# Mutating a minibinder against a Caulobacter phage tail assembly chaperone

Target sequence: MVGRERLPPGQPQFRDRRAGHHGVEQPRKFYAGQVRGLIAHAREQFELAGRQDDGEPLRVHLESLARQGDPEATWRLANPPPLSPYVAHLWAWYADLCQTRQSGGFGPSRLSRLEIQAWERDEGVRLEPWERRALVALDAEHLLTMTAPAKGG

Starting binder sequence: ETRRARARRQVRRVMRLSEDYRVPFRRGDPEGARRALAALAAYLETLKAENGDFTRGLFASLFDLDD

Here is the predicted structure of the unmutated complex.
Amino acid sequence: MVGRERLPPGQPQFRDRRAGHHGVEQPRKFYAGQVRGLIAHAREQFELAGRQDDGEPLRVHLESLARQGDPEATWRLANPPPLSPYVAHLWAWYADLCQTRQSGGFGPSRLSRLEIQAWERDEGVRLEPWERRALVALDAEHLLTMTAPAKGG
Amino acid sequence: ETRRARARRQVRRVMRLSEDYRVPFRRGDPEGARRALAALAAYLETLKAENGDFTRGLFASLFDLDD
Repeated sequence: MVGRERLPPGQPQFRDRRAGHHGVEQPRKFYAGQVRGLIAHAREQFELAGRQDDGEPLRVHLESLARQGDPEATWRLANPPPLSPYVAHLWAWYADLCQTRQSGGFGPSRLSRLEIQAWERDEGVRLEPWERRALVALDAEHLLTMTAPAKGG
Repeated sequence: ETRRARARRQVRRVMRLSEDYRVPFRRGDPEGARRALAALAAYLETLKAENGDFTRGLFASLFDLDD
């Protein structure tokens, strides 16, 4: 059973001092919101890259509409869901991981746990559990986009 | 420099800038984390200005070579 992606558990408690207050912020909720934003950003980008029935990416169609003055296309291209700097590393890491994916054609090919671990070793990076789960969620979202446009095929 | 090589360089730069923030953030060094995060944010804005969309540059190199 594919479980819902849970927000990262067990983050170390971080203290964010405000002027005049000594409260402790809950960093788990902060990262959960950031990861949700990452997924929203990624979904938009995967959708824009998705090939349409004529073989062109959706982005190309929107660019054509924007050149014709369509305000919705213009706005959408200029205003993707924002990518927070707090999680931009996950986006960049995912892009880098995708370079070693078998990309010679279409087909559901998940990034394996072993592949991610080898990448960690090569880059000298140690993924936190929440970061690993976010990368898996990104990959799942990407694969959904790659399989969704396969109409009549 | 090819489109693919440029994208790899840009991805590597984001990865390096992110390490500069992750370590001090984990250690509780707020000044180091803030400075590193500001540097990363500034670089992302530079990519946006250069490519129109920094993500498009990355994906065009990795997934959609016709752009």

The target is a phage tail assembly chaperone from Caulobacter, or possibly one domain of it. Its largely helical site mixes aromatic residues (Phe46, Tyr86, Trp91, Trp93) with acidic ones (Glu63, Asp96, Glu123, Glu131). The 67-residue binder meets this surface with three helices.

All structures and binding effects described here are computed, and none has been measured. Each variant is made from, and compared with, the working design, meaning the best so far. Residues belong to the binder unless identified as the target's.

## Histidine in place of Arg12, glutamate in place of Ser18

What happens when these mutations make helix 1 less positive?

Result: Predicted affinity falls. Arg12 forms salt bridges with target Asp96 and Glu123, and Ser18 rests against target His89. The variant cannot be placed reliably, but a mostly neutral histidine and an added acid probably suit this acidic surface poorly.

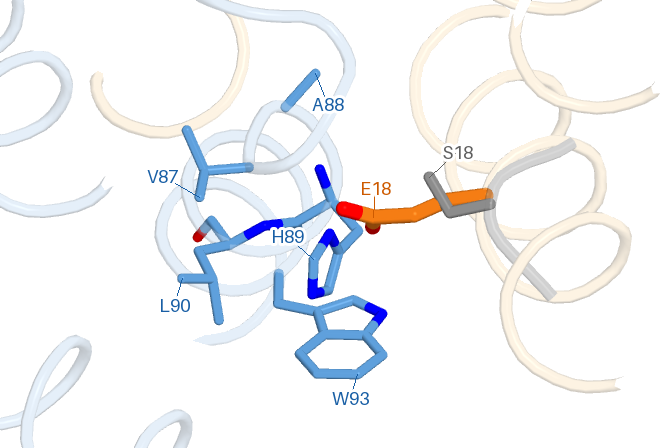
Glutamate in place of Ser18, overlaid on the earlier pose near target His89 and Trp93, with the old side chain gray, the new one orange and target residues blue. The close-ups each come from a single predicted structure, whose polar contacts are dashed; only those that persist from model to model count as bonds in the text.

## Tyrosine in place of Arg22

How does an aromatic ring fare at this helix 1 position?

Result: The mutation is computed to be unfavorable. Arg22 lies against the target's Trp93, hydrogen-bonds to its Arg126 backbone and forms a salt bridge with its Glu131. Tyrosine's contacts are uncertain, though an uncharged ring is unlikely to fill all these roles.

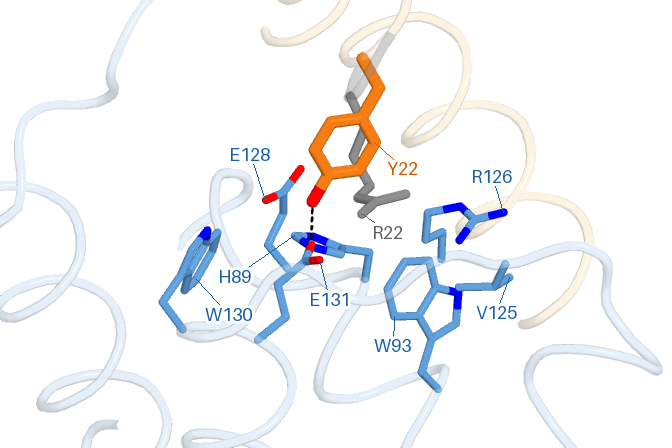
Tyrosine in place of Arg22, near target Trp93, Arg126 and Glu131.

## Phenylalanine in place of Val11, tyrosine in place of Phe25

What follows from enlarging both of these helix 1 side chains?

Result: Predicted affinity decreases. Val11 sits against target Ala92 and Asp96, and Phe25 against target Tyr31. A ring at position 11 may crowd the target helix, but no dependable structure emerges, and either mutation could be responsible.

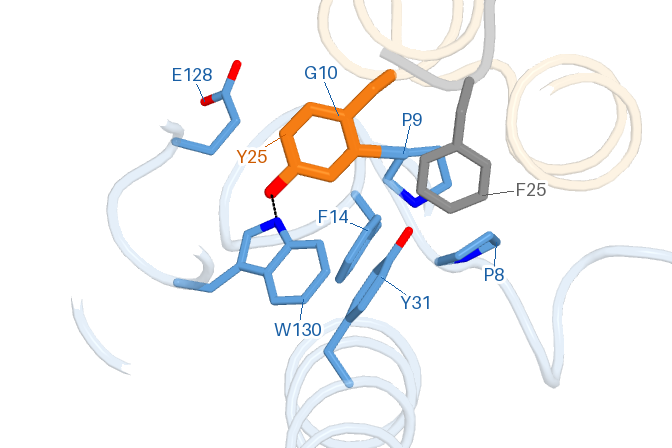
Tyrosine in place of Phe25, near target Pro8, Phe14 and Tyr31.

## Leucine in place of Ser18, isoleucine in place of Tyr21

What is the effect of trading these hydroxyl-bearing residues for aliphatic ones?

Result: Predicted affinity falls sharply. Ser18 touches target His89, while Tyr21 leans on target Tyr86 and hydrogen-bonds to its backbone. The new arrangement is unresolved. Isoleucine's side chain cannot make that bond, and leucine may need more room than serine leaves.

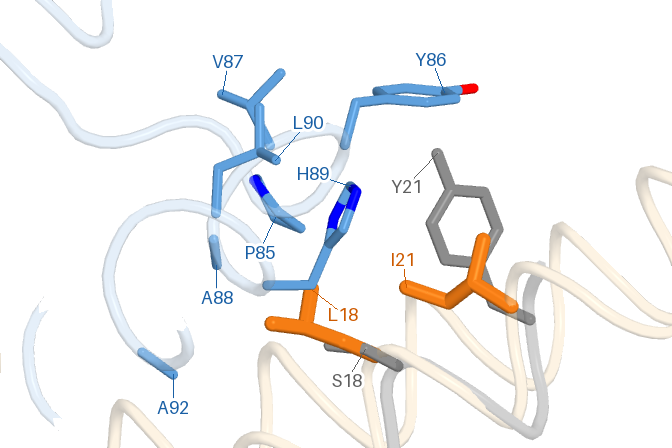
Leucine in place of Ser18 and isoleucine in place of Tyr21, overlaid on the earlier pose near target Tyr86 and His89.

## Lysine in place of Arg22, leucine in place of Phe59

One mutation keeps a positive charge and the other stays hydrophobic. How does the pair do?

Result: Predicted affinity decreases. Arg22 reaches target Trp93, Arg126 and Glu131, and Phe59 in helix 3 meets target Gln45, Phe46 and Trp91. Lysine may miss arginine's flat hydrogen-bonding group, or leucine may cover too little surface. Without a trustworthy model of the variant, both remain guesses.

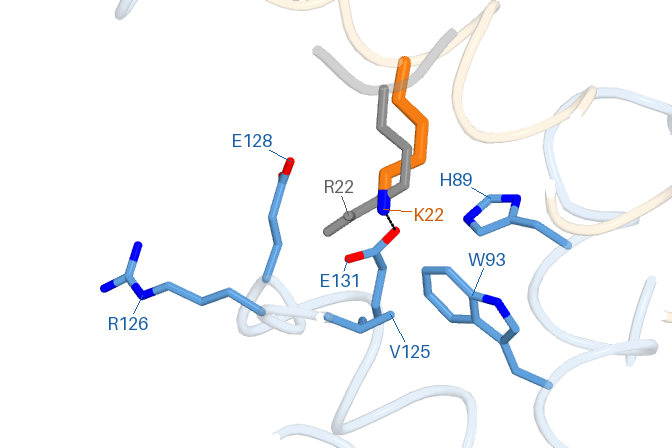
Lysine in place of Arg22, near target Trp93, Arg126 and Glu131.

## Tyrosine in place of Val11, tryptophan in place of Leu40

What do large aromatics in helices 1 and 2 do?

Result: The pair is computed to be strongly unfavorable. Val11 fits against target Ala92 and Asp96, and Leu40 against target Pro85. The variant's position is uncertain, but bulky rings could hold these surfaces apart.

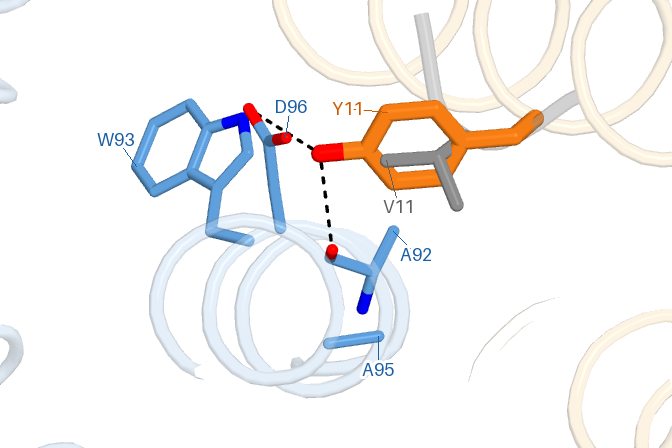
Tyrosine in place of Val11, near target Ala92, Ala95 and Asp96.

## Glycine in place of Asp64

What happens when this side chain is removed from the binder's terminal loop?

Result: Predicted affinity is essentially unchanged, and Asp64 stays. It only grazes target Arg51 and Pro57, and glycine makes no lasting contact, so there seems to be little to lose.

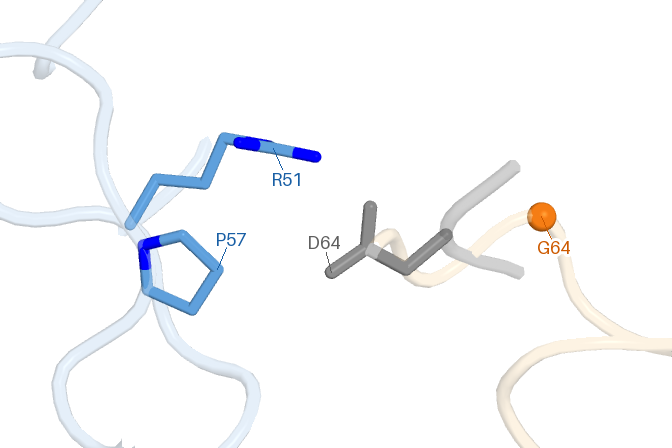
Glycine in place of Asp64, near target Arg51 and Pro57.

## Valine in place of Glu19

How does a hydrophobic residue compare with the acid here in helix 1?

Result: Predicted affinity falls. Glu19 only brushes target Trp93 and Val125, and the variant has no reliable placement, so contacts do not explain the loss. Valine's low helix propensity may contribute.

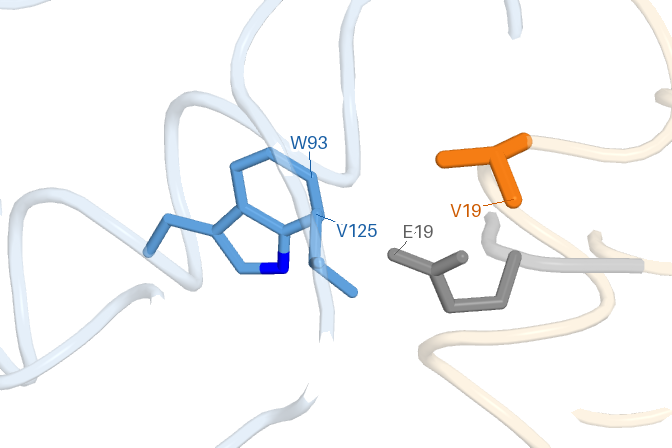
Valine in place of Glu19, near target Trp93 and Val125.

## Tryptophan in place of Phe54, serine in place of Arg56

What comes of a larger ring and a shorter polar residue in helix 3?

Result: Predicted affinity holds about level, and neither mutation is kept. Trp54 touches target Leu83 and Trp91, as Phe54 does. Arg56 forms a salt bridge with target Glu63 while lying against the like-charged target Arg59, whereas Ser56 hydrogen-bonds to target Gln45. Gains and losses may cancel.

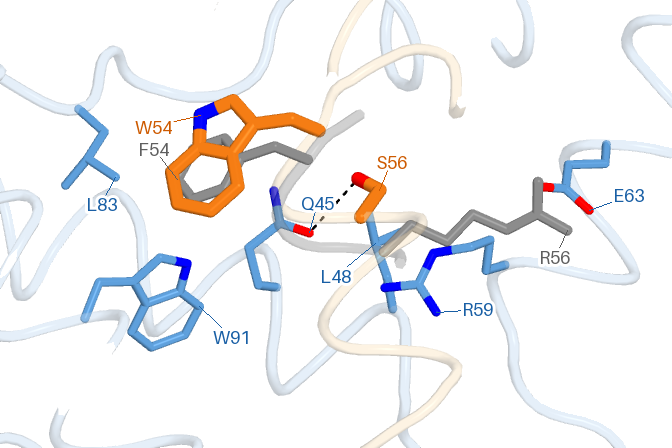
Tryptophan in place of Phe54 and serine in place of Arg56, near target Gln45, Arg59, Glu63, Leu83 and Trp91.

## Aspartate in place of Arg22, proline in place of Asp53

How does a charge reversal fare alongside a proline in helix 3?

Result: The combination is computed to be unfavorable. Arg22 pairs with target Glu131, which aspartate would probably repel, while Asp53 scarcely reaches target Gln45. The new contacts cannot be established, and proline's share is unknown.

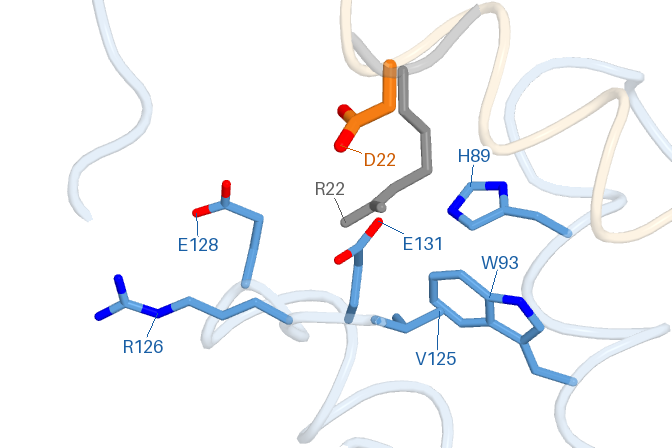
Aspartate in place of Arg22, overlaid on the earlier pose near target Trp93, Glu128 and Glu131.

## Phenylalanine in place of Leu37, isoleucine in place of Ser61

What does extra hydrophobic bulk in helices 2 and 3 do?

Result: Predicted affinity rises, and this variant replaces the starting sequence as the working design. Phe37 keeps leucine's contacts with target Pro85 and Tyr86 and adds target Leu7. Ile61 meets target Gln99, where serine has no steady partner.

The binder also shifts, bringing Leu62 onto target Cys98 and Phe63 onto target Phe46 and Ala49. Arg26 loses its salt bridge to target Glu128, Leu40 leaves target Pro85, and Leu62 leaves target Gln99. The new packing plausibly outweighs these losses, though neither mutation can be credited alone.

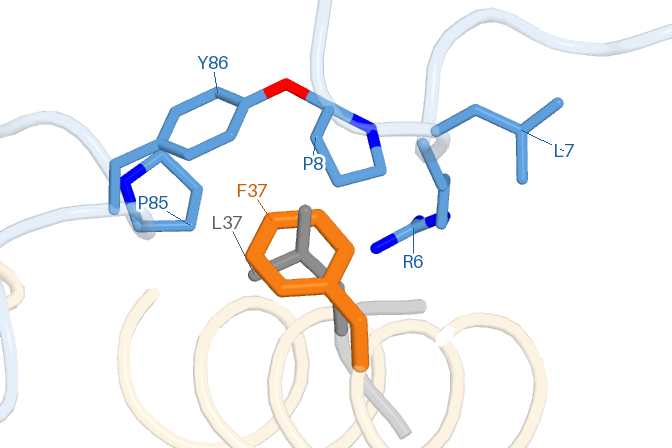
Phenylalanine in place of Leu37, near target Leu7, Pro85 and Tyr86.

## Glutamine in place of Thr55

What is the effect of a longer polar side chain at this helix 3 position?

Result: Predicted affinity increases, and Gln55 joins the working design. Thr55 hydrogen-bonds to target His41 and Trp91 and packs against both, as well as target Gln45. Gln55 merely skims target Leu77, and Phe54 parts from target Leu83 as the binder moves. These contacts do not account for the gain, which may come from the overall repositioning.

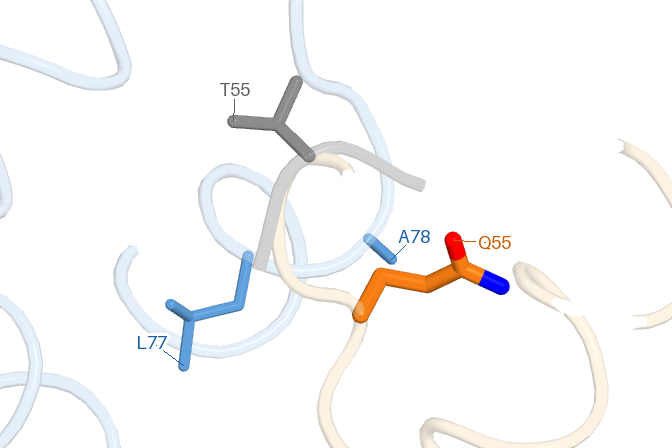
Glutamine in place of Thr55, near target Leu77 and Ala78, with the old binder overlaid on the new pose.

## Alanine in place of Arg12, isoleucine in place of Phe25

What happens when both of these helix 1 side chains shrink?

Result: Predicted affinity decreases steeply. Arg12 bridges to target Asp96 and Glu123, whereas Phe25 now hardly meets target Tyr31. The lost charge is the likelier cause, but the mutations come together and the modelled complex is unreliable.

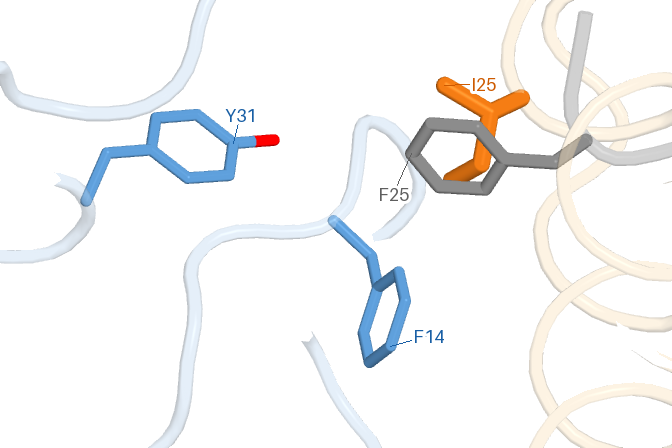
Isoleucine in place of Phe25, near target Phe14 and Tyr31.

## Glutamine in place of Arg56

How does a neutral amide compare with arginine in helix 3?

Result: This mutation is computed to be highly unfavorable. Arg56 lies along target Arg59 and pairs with target Glu63, while glutamine retains only a glancing contact with the former. Serine is tolerated here earlier, but alongside Trp54, before the binder shifts, and with a new hydrogen bond. The penalty may therefore reflect losing arginine's contacts with nothing in return.

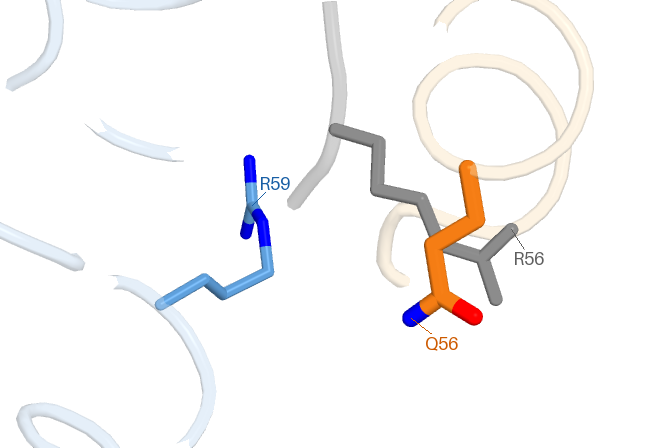
Glutamine in place of Arg56, near target Arg59, with the old binder overlaid on the new pose.

## Asparagine in place of Arg8, glutamate in place of Leu65

What follows from removing a positive charge in helix 1 and adding a negative one in the terminal loop?

Result: Predicted affinity rises, and the working design takes both mutations. Asn8 preserves arginine's hydrogen bond to target Gln99. Leu65 only grazes target Arg51, but Glu65 forms a salt bridge with it. That pairing is a plausible source of the gain, although no variant isolates it.

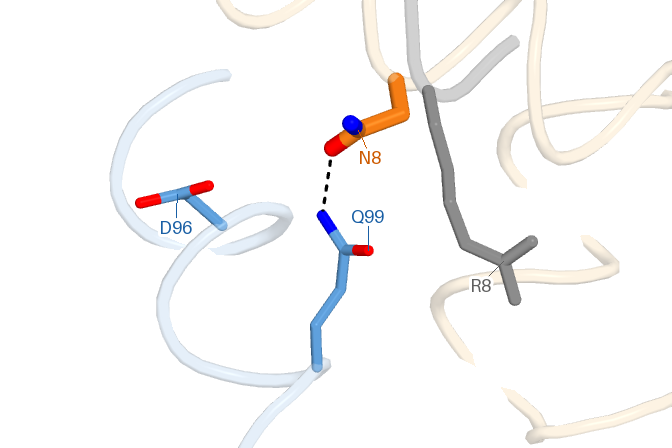
Asparagine in place of Arg8, near target Asp96 and Gln99.

## Proline in place of Arg22

What does proline do at this point in helix 1?

Result: Predicted affinity falls a long way. Arg22 now rests on the target's His89 and Trp93 while still bonding to its Arg126 backbone and Glu131. No clear binding mode emerges for the variant. Proline cannot supply those bonds and probably distorts the helix too.

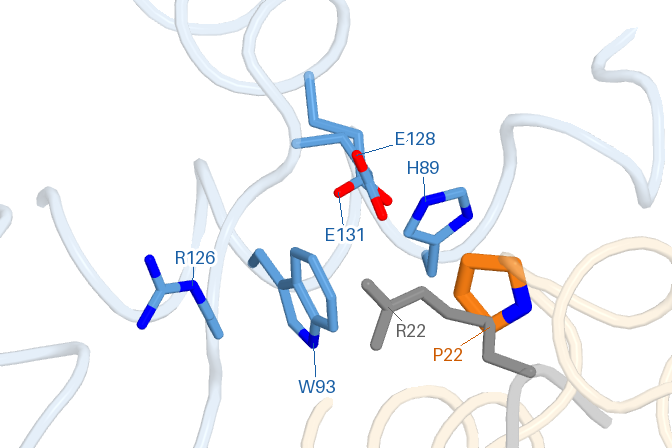
Proline in place of Arg22, near target His89, Trp93, Arg126 and Glu131.

## Leucine in place of Phe37, isoleucine in place of Gln55

How does restoring leucine in helix 2 combine with a branched hydrophobic residue in helix 3?

Result: Predicted affinity decreases greatly, so the working design stands. Leu37 touches target Pro85 and Tyr86, just as Phe37 does. Position 55 swaps faint contacts with target Gln45 and Arg59 for one with target His41, and Arg26 is no longer close to the like-charged target Arg126. None of this explains so large a loss.

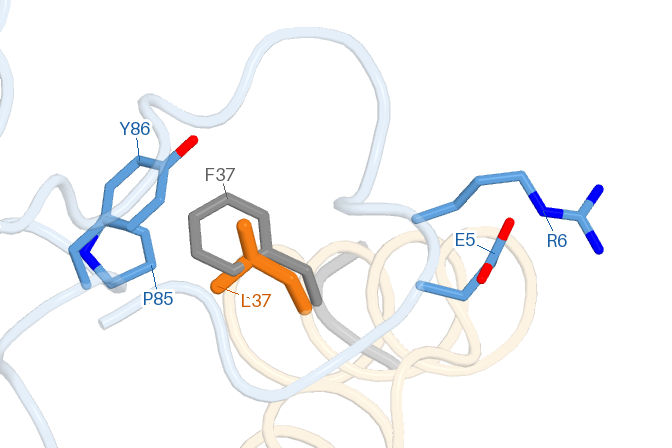
Leucine in place of Phe37, near target Arg6, Pro85 and Tyr86.

## The final design

The best design overall carries Asn8, Phe37, Gln55, Ile61 and Glu65. Its predicted affinity is far above that of the starting binder, and its interface is modelled with confidence.

Final sequence: ETRRARANRQVRRVMRLSEDYRVPFRRGDPEGARRAFAALAAYLETLKAENGDFQRGLFAILFDEDD

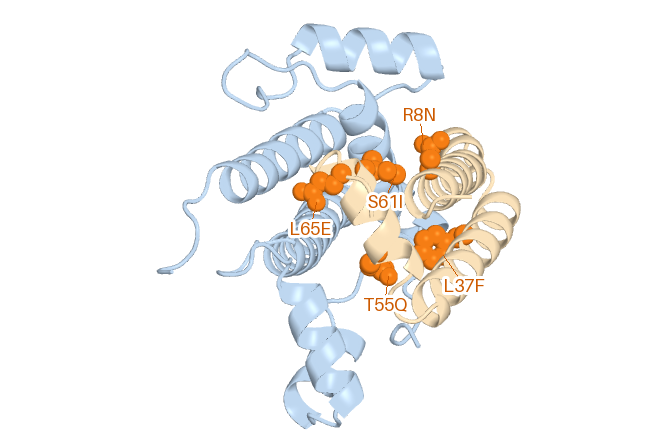
The whole final complex, with the target pale blue, the binder pale orange and side chains that differ from the start as orange spheres.

## What this target wants from a binder

Along helix 1, the predictions favor arginine at position 12, facing target Asp96 and Glu123, and at position 22, reaching across target Trp93 to its Glu131. Every variant replacing either fares worse, though only Arg22 is changed alone. Compact Val11 and Ser18, aromatic Tyr21 and aliphatic Leu40 also appear preferable, on the evidence of paired mutations.

Elsewhere, the favored design sets Phe37 against target Pro85 and Tyr86, Ile61 against target Ala95 and Gln99, and Leu62 and Phe63 on the patch around target Phe46, Trp91 and His142. Complementary charges flank this packing, with Arg56 at target Glu63 and Glu65 at target Arg51. Asn8 supplies a hydrogen bond, and glutamine is preferred to threonine at position 55 despite making little contact.

The predictions argue against removing the paired arginines without compensation, putting large rings at position 11, or introducing valine at position 19 or proline at position 22.